A binder for this cell wall hydrolase SleB domain-containing protein faced a problem of mixed chemistry. The site was largely helical and set charged lysines and glutamates beside aliphatic and aromatic side chains. Burying nonpolar surface generally pays, whereas taking a charge out of water is costly unless it finds a partner, and a binder has to strike that balance with side chains that also fit.

The target sequence was: MKLTAIIVSFLLSFNGTVEAAPTLKEQKQINCIATAVYFEARGSSTEGQAAVGQVIRNRVNSVGFPQTYCGVVYQKGQFSWTKHKNLKIKDRKSWEEAKKIAAVTYYLGWPDSLVGNSTYFHSGKKPYWTKSVSKVTKIDGHKFYQIKS

The starting design, a 63-residue helical minibinder, was: DEASDEGAVRMYRLSLRALRARRRARGLDSPEDLREAEEEINRIFAPYMSPELLARARRAWRE

Co-folded model of the target and the binder:
């Protein structure tokens, strides 16, 4: 009879509400996004970190960029910190925050009102390439740009 | 610490609000659709929050 099966099913239901983990392939891509958010935007507002993540997502979905998140993040010449051989993530709090931003970026993306279709950003002095793009917004110390249509 | 926890709850809220807005734009705003959006956000955030913090974020969303 099924009394034992009922008890097991009930207990499994409680255990079965534990989160569904990302696959190893998904986690690798999420970690690449998180690394970029960490080094580009740690210490920024939630919106500033999300904005950097959204640019990376927009690139993945754009012609002319690599089609994976790790491809975009580690694209030669895009992020200077990728050249450092022994770069370490030492700020645990910022890293945990970057991972949460990265998960949302990977699975959902961020609202259009944040940075729209922006695929470029900078802080500090205006780069030469800003003549080829339109400014979309500024968040914290970063300015965000999309390709002119 | 408490500052990190507050940040995580804020990210949860922003993400759920964004998801519901996108679904509402497609006509998916019934009580069932709203529950499904929350369940999706919970699945996405579960690996990155303690069960206690996730429960706190869910309570804060519901007031």
């Amino acid at each position: 009879m099924k009394l034992t099966a009922i008890i097991v099913s009930f207990l499994l239901s409680f255990n079965g509400t534990v989160e569904a983990a990302p696959t190893l392939k998904e986690q690798k891509q999420i970690n690449c996004i998180a690394t970029a958010v960490y080094f580009e935007a740690r210490g920024s507002s939630t919106e500033g970190q999300a904005a950097v993540g959204q640019v990376i997502r927009n690139r993945v979905n754009s012609v002319g960029f690599p089609q994976t998140y790790c491809g975009v993040v580690y694209q030669k010449g895009q992020f200077s910190w990728t050249k450092h051989k022994n770069l370490k993530i030492k700020d645990r709090k910022s890293w945990e925050e970057a991972k949460k931003i990265a998960a949302v970026t990977y699975y959902l993306g961020w609202p259009d009102s944040l940075v729209g279709n922006s695929t470029y950003f900078h802080s500090g002095k205006k780069p030469y390439w800003t003549k080829s793009v339109s400014k979309v917004t500024k968040i914290d110390g970063h300015k965000f740009y999309q390709i002119k249509s | 610490d408490e500052a990190s926890d507050e940040g995580a709850v804020r990210m949860y809220r922003l993400s759920l609000r964004a998801l519901r807005a996108r679904r509402r734009a497609r006509g998916l705003d019934s009580p069932e659709d709203l529950r499904e959006a929350e369940e999706e956000i919970n699945r996405i955030f579960a690996p990155y929050m303690s069960p206690e913090l996730l429960a706190r974020a869910r309570r804060a969303w519901r007031e």

Nothing here was measured: the structures were computed, and each effect on binding is at best a plausible estimate from those predictions. Mutations always refer to the binder, and each trial was compared with the working design, the best one up to that point.

Trial 1 made E2D, shortening an acidic side chain in helix 1. The starting design had no reliable placement on the target, so E2 had no known partner. The binder bearing E2D was predicted to engage the target about as tightly as the working design. Its placement remained uncertain, and the mutation was not kept.

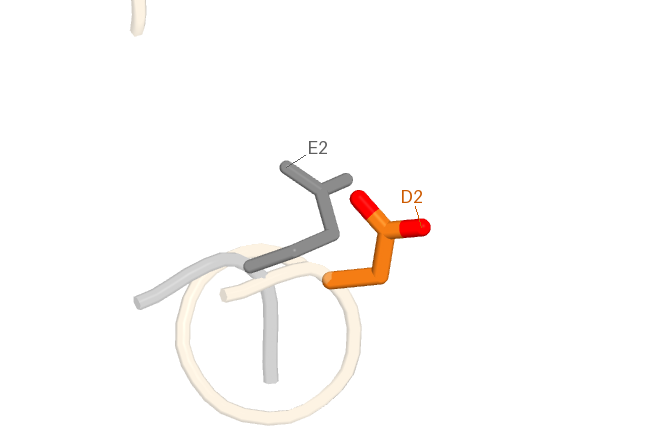
E2D, with no target residue near enough to draw; in the close-ups the old side chain is gray, the new one orange and target residues blue. Only one of the repeated predictions is pictured each time, with dashes for its possible hydrogen bonds; the text counts only contacts that most of the models share.

Trial 2 combined L14K in helix 1 with W61L in helix 3, at positions with no assignable contacts. The prediction flagged L14K/W61L as probably making little difference to affinity. Adding a charge and removing a large ring still gave no settled complex, and the starting design stayed in place.

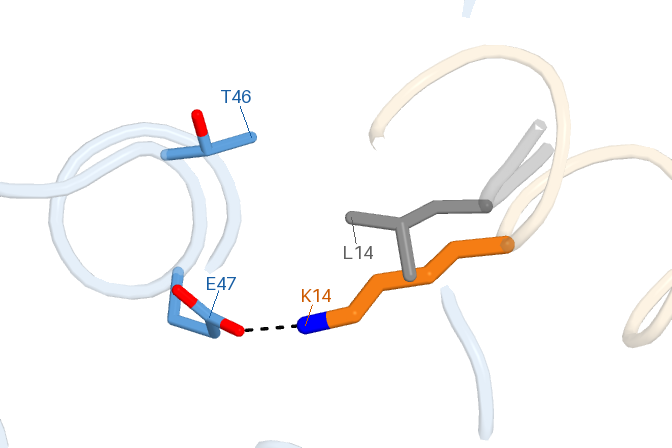
L14K, shown with target T46 and E47.

Trial 3 tried R10Y in helix 1, exchanging an arginine of unknown contacts for an aromatic residue. For this variant, binding was expected to be weaker than the working design's. Neither version could be placed reliably, so contacts offered no explanation, and the arginine stayed.

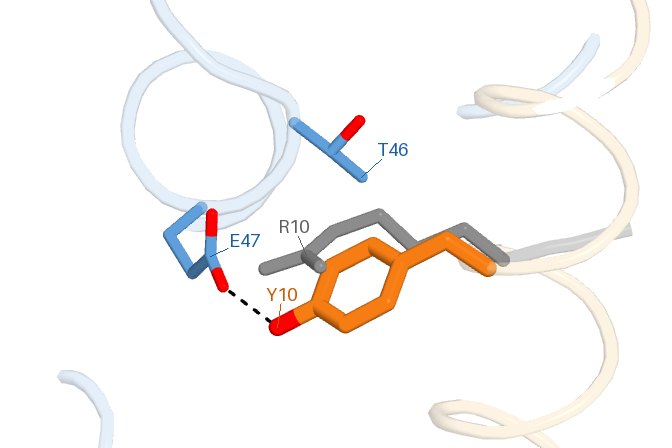
R10Y, shown with target T46 and E47.

Trial 4 made G7T/M11I/L14K along one face of helix 1, where none of the old residues had a defined partner. The variant was predicted to be a better binder and became the working design. An interface could now be read: T7 lay against target E97, I11 against target E97 and K100, and K14 met target T46 while forming a salt bridge with target E47.

Threonine and isoleucine are compact and branched, and plausibly suited the hydrocarbon stems of these charged target residues. L14K had brought no gain alongside W61L, which suggested that it was not sufficient, but no single mutation could be credited.

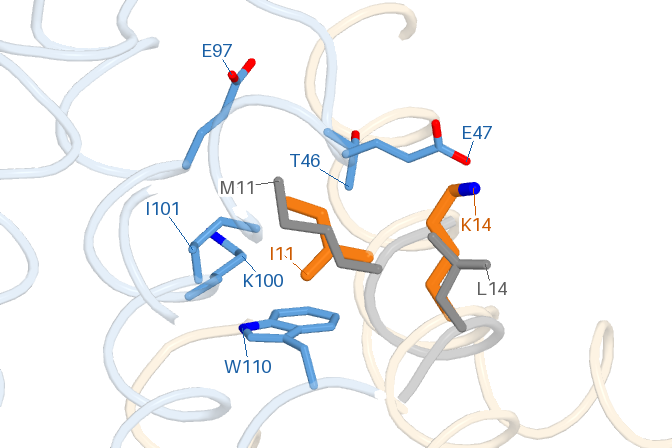
M11I and L14K, shown with target T46, E47, E97, K100, I101 and W110.

Trial 5 made F45L in helix 2, where the phenylalanine rested on target K100 and V104. Under F45L, predicted binding was far better, and the mutation was carried forward. Leucine kept the same partners, while binder S15 gained contact with target W110 and binder I44 with target V104. The smaller side chain probably let both helices settle more snugly onto the target. A mutation can thus matter through the contacts it allows its neighbours to make.

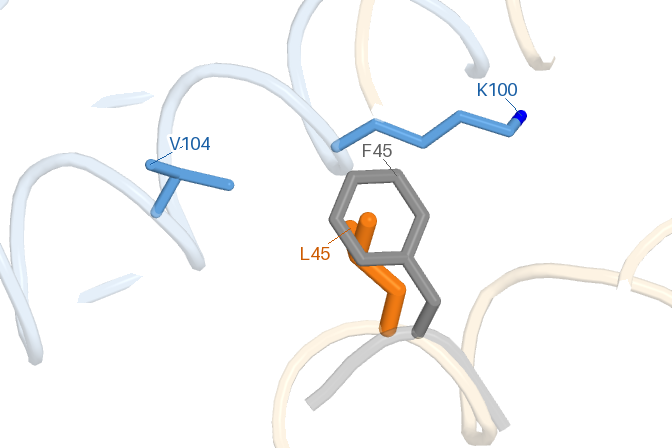
F45L, shown with target K100 and V104.

Trial 6 paired S15A with A46S. S15 in helix 1 touched target V104 and W110, whereas A46 in helix 2 had no persistent partner. Modelled binding improved, and both mutations joined the working design. A15 kept V104 but no longer reached W110, and S46 just grazed target A20. Alanine favors helices and avoids burying a hydroxyl against valine, which may have helped, although the two mutations were not separated.

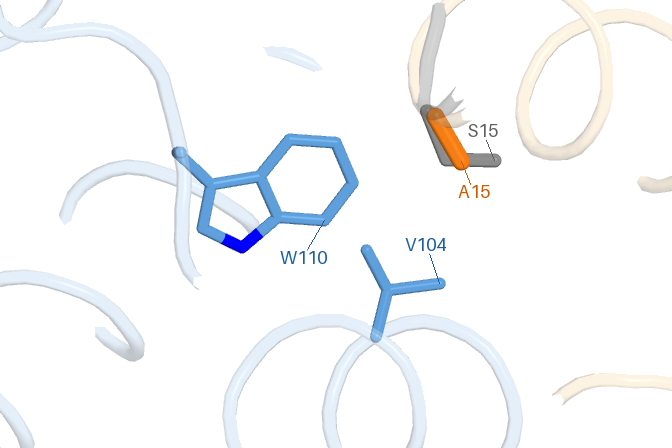
S15A, shown with target V104 and W110.

Trial 7 introduced S4F near the start of helix 1, where the serine only brushed target K93. The binder bearing S4F was predicted to engage the target less tightly than the working design, and it was set aside. The phenylalanine did lie against target K93 and E96, so more contact was no guarantee of a better result. A hydrophobic ring may have been a poor neighbour for charges that prefer water.

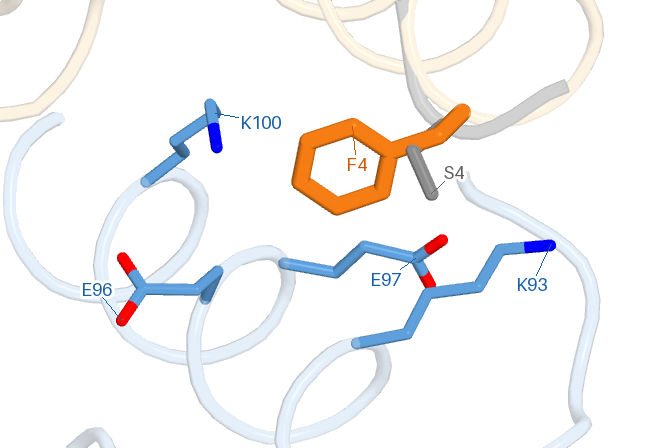
S4F, shown with target K93, E96, E97 and K100.

Trial 8 made R22K/Y48D. R22 in helix 1 leaned on target L108 and hydrogen-bonded to its backbone. Y48, in the loop after helix 2, covered target K99, K100 and A103, with a backbone hydrogen bond to K100. The pair was flagged for a large predicted loss of affinity and was dropped.

The binder no longer had a dependable position. Lysine keeps arginine's charge but lacks its flat, broad hydrogen-bonding group, and aspartate, though opposite in charge to the nearby lysines, cannot cover them as a ring does. Either change could have been responsible.

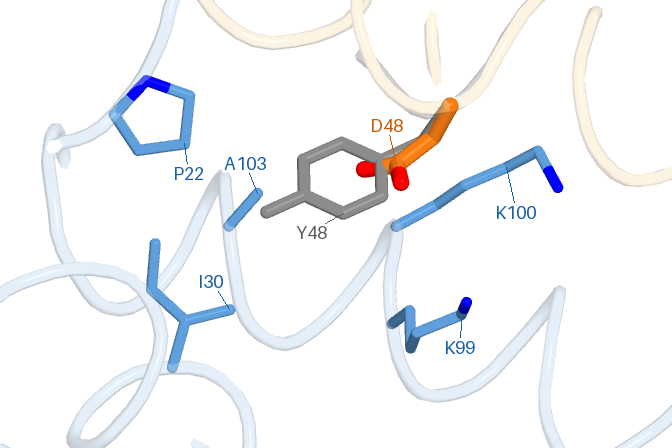
Y48D, with the variant overlaid on the earlier design's pose, shown with target P22, I30, K99, K100 and A103.

Trial 9 made I11M/A15S/D33A. I11 by then sat against target K100 and I101, A15 against target V104, and D33 in helix 2 had no lasting contact. Binding was expected to be much weaker than the working design's, and the variant was discarded. It could not be placed with any certainty. Serine at 15 had been compatible with a defined complex before, so suspicion fell more on the flexible methionine, although D33A might also have affected the binder's own fold.

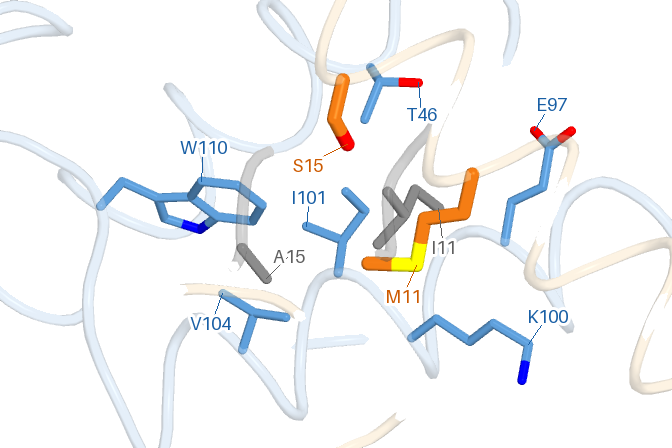
I11M and A15S, shown with target T46, E97, K100, I101, V104 and W110.

Trial 10 tested K14Y, at the lysine that touched target T46 and E47 and was salt-bridged to the latter. The variant was predicted to be about as good a binder as the working design, which kept its lysine. Tyrosine retained both neighbours and also reached target W110 and P111. The added ring contact may have offset the lost charge pair, or neither may have counted for much.

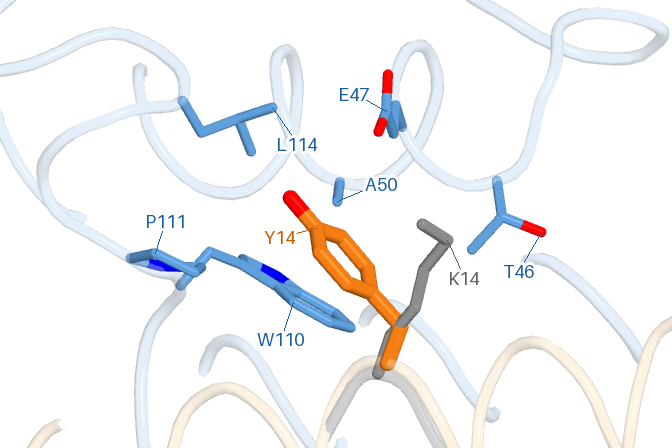
K14Y, shown with target T46, E47, A50, W110, P111 and L114.

Trial 11 combined R10S/L45Y/Y48I. R10 lay against target T46, L45 against target K100 and V104, and Y48 across target K99, K100 and A103. Under these mutations, predicted binding was far worse, and none was kept. No trustworthy arrangement emerged. Tyrosine put a ring back at 45, where leucine had outperformed phenylalanine, and isoleucine removed the ring at 48. Both were plausible causes, but the trial could not apportion the loss.

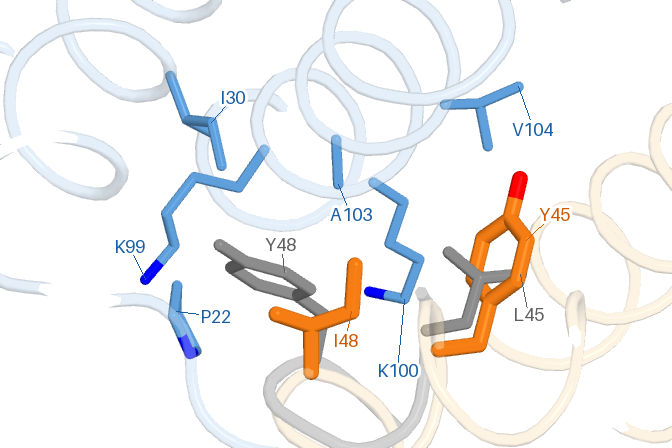
Y48I and L45Y, with the variant overlaid on the earlier design's pose, shown with target P22, I30, K99, K100, A103 and V104.

Trial 12 made I11F/Y12L/I44S. I11 contacted target K100 and I101, its neighbour Y12 had no regular partner, and I44 in helix 2 nestled against target A103, V104 and Y107. Modelled binding deteriorated sharply, and the working design stood.

The binder shifted on the target. F11 now faced target T46 and E47, L12 met target V104, and S44 retained only target Y107. Binder A15, L16 and L45 picked up target W110, L108 and A103, respectively, while binder T7, A8 and K14 lost target E97, K100 and T46. A ring too large for position 11 and a serine too small and polar for position 44 could together have displaced the helices.

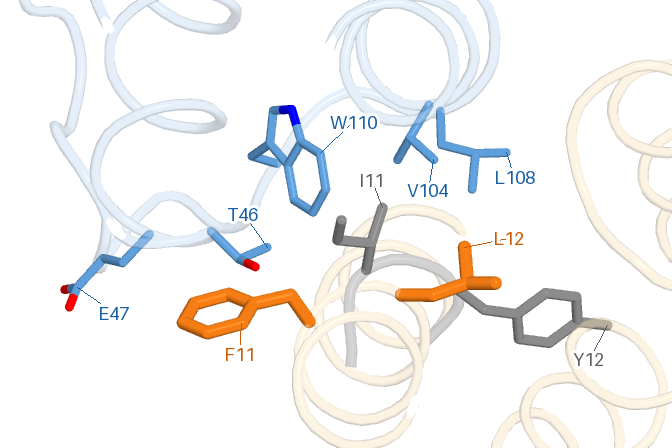
I11F and Y12L, with the old binder overlaid on the new pose, shown with target T46, E47, V104, L108 and W110.

Trial 13 took R10S alone, shortening the arginine that rested on target T46. The binder bearing it was predicted to engage the target about as tightly as the working design, and it was not adopted. Serine made only glancing contact with T46, binder I11 now touched that residue, and binder K14 lost its contact and salt bridge with target E47. That salt bridge therefore looked dispensable, and the loss in trial 11 more likely came from position 45, position 48 or both.

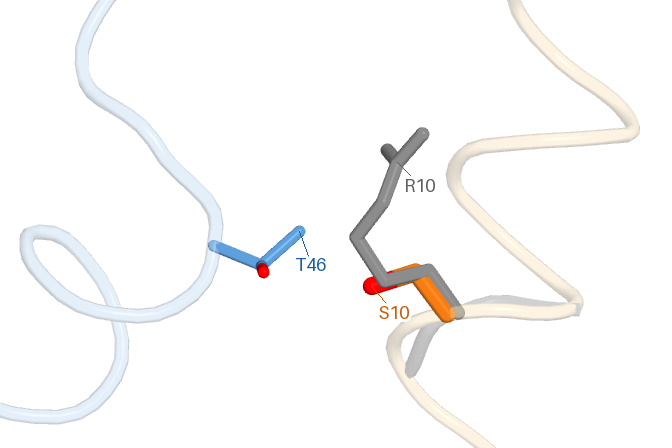
R10S, shown with target T46.

Trial 14 paired R22F with I41W. R22 held target L108 through side-chain contact and the hydrogen bond to its backbone, and I41 in helix 2 lightly touched the same leucine. The prediction flagged a large loss of affinity, so neither was retained. The binder's location became uncertain. Phenylalanine cannot donate that hydrogen bond, and tryptophan may have crowded the space near L108 or between the binder's helices.

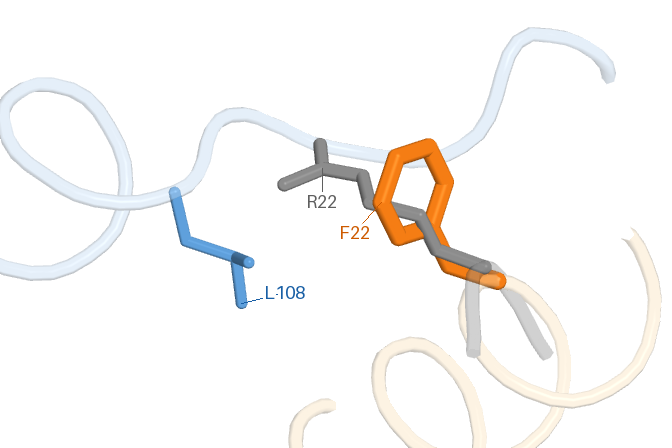
R22F, with the variant overlaid on the earlier design's pose, shown with target L108.

Trial 15 reversed a charge with K14E, at the lysine beside target T46 and paired with target E47. For this variant, binding was expected to be on par with the working design's, and lysine remained. The glutamate lost both partners and only skimmed target W110. With positive, aromatic and negative residues all faring alike, position 14 appeared to be a tolerant edge of the interface.

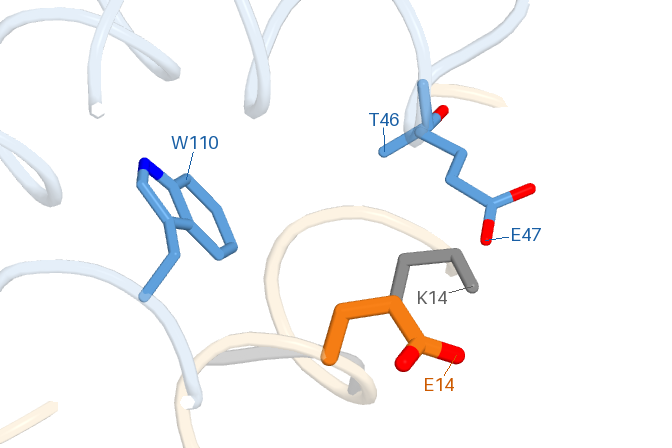
K14E, shown with target T46, E47 and W110.

Trial 16 enlarged a helix 1 residue with A8I, where the alanine sat against target K100. The variant was predicted to be a far worse binder and was rejected. This mutation alone left the complex without a reliable geometry. The methyl group probably filled the available room, so that a branched side chain held the helix away from K100, a residue also contacted by binder I11, L45 and Y48.

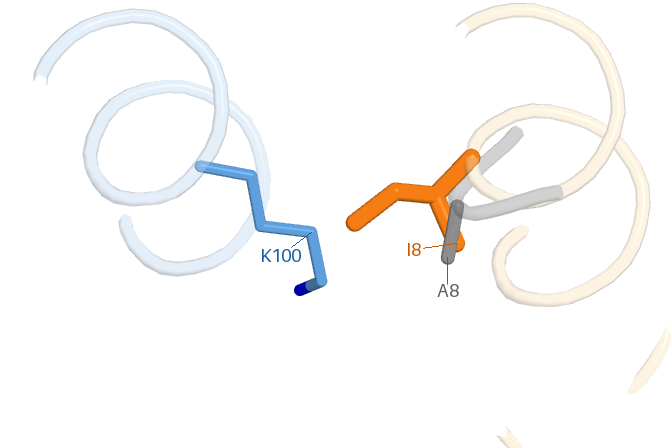
A8I, with the variant overlaid on the earlier design's pose, shown with target K100.

Trial 17 made K14N/R22L, replacing the lysine that met target T46 and E47 and the arginine bonded to the backbone of target L108. Under this pair, predicted binding was far worse, and the working design was unchanged. No credible placement remained. Since position 14 had accepted very different residues, R22L was the likelier cause. Lysine, phenylalanine and leucine at 22 had each accompanied a large loss, pointing to a need for arginine, though none was tested alone.

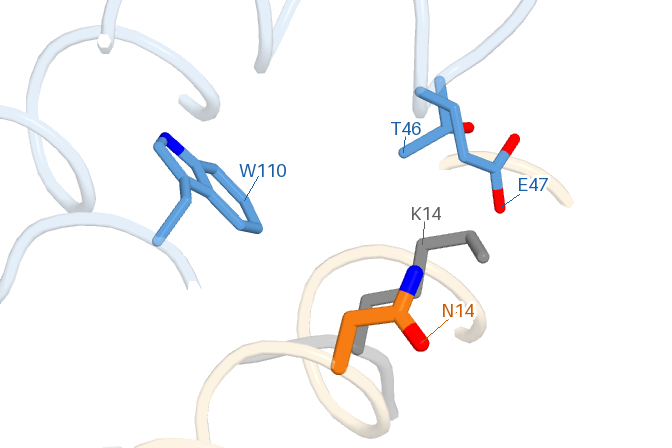
K14N, shown with target T46, E47 and W110.

Trial 18 made R43F in helix 2, where the arginine had only fleeting contact with target A20. Modelled binding deteriorated, and the mutation was not kept. The phenylalanine made fuller contact with A20, so the contacts did not explain the decline. Losing a soluble, helix-friendly residue at the rim may have cost more than the ring gained.

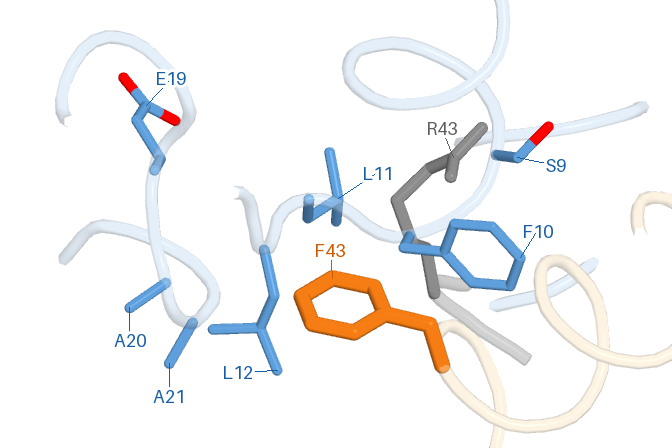
R43F, shown with target S9, F10, L11, L12, E19, A20 and A21.

The best design overall came from trial 6 and carried G7T/M11I/L14K/S15A/F45L/A46S. It was predicted to bind far better than the starting design, with a confidently modelled interface.

Its sequence was: DEASDETAVRIYRKALRALRARRRARGLDSPEDLREAEEEINRILSPYMSPELLARARRAWRE

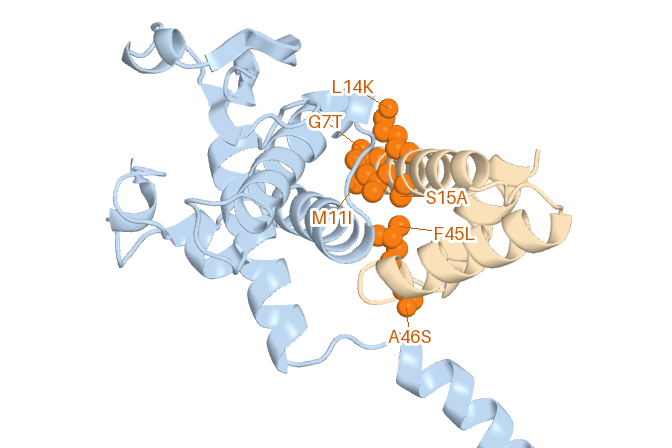
The whole final complex, with the target pale blue, the binder pale orange and side chains that differ from the start as orange spheres.

The predictions favored a binder that fitted closely along the target helix from E97 to L108, especially around K100 and V104. The clearest preferences, each from a single mutation, were for a small alanine at binder position 8 and for leucine over phenylalanine at 45. Combined mutations suggested, less firmly, compact branched residues at 7 and 11, alanine at 15, an aliphatic residue at 44, tyrosine at 48 across target K99, K100 and A103, and arginine at 22 to reach the backbone of target L108.

Position 14 accepted varied chemistry and position 10 could be shortened, so the salt bridge to target E47 seemed optional. The predictions argued against extra bulk at 8 and 45, and probably at 11, against giving up R22 or Y48, and against phenylalanine at the rim positions 4 and 43, where added contact came with weaker predicted binding.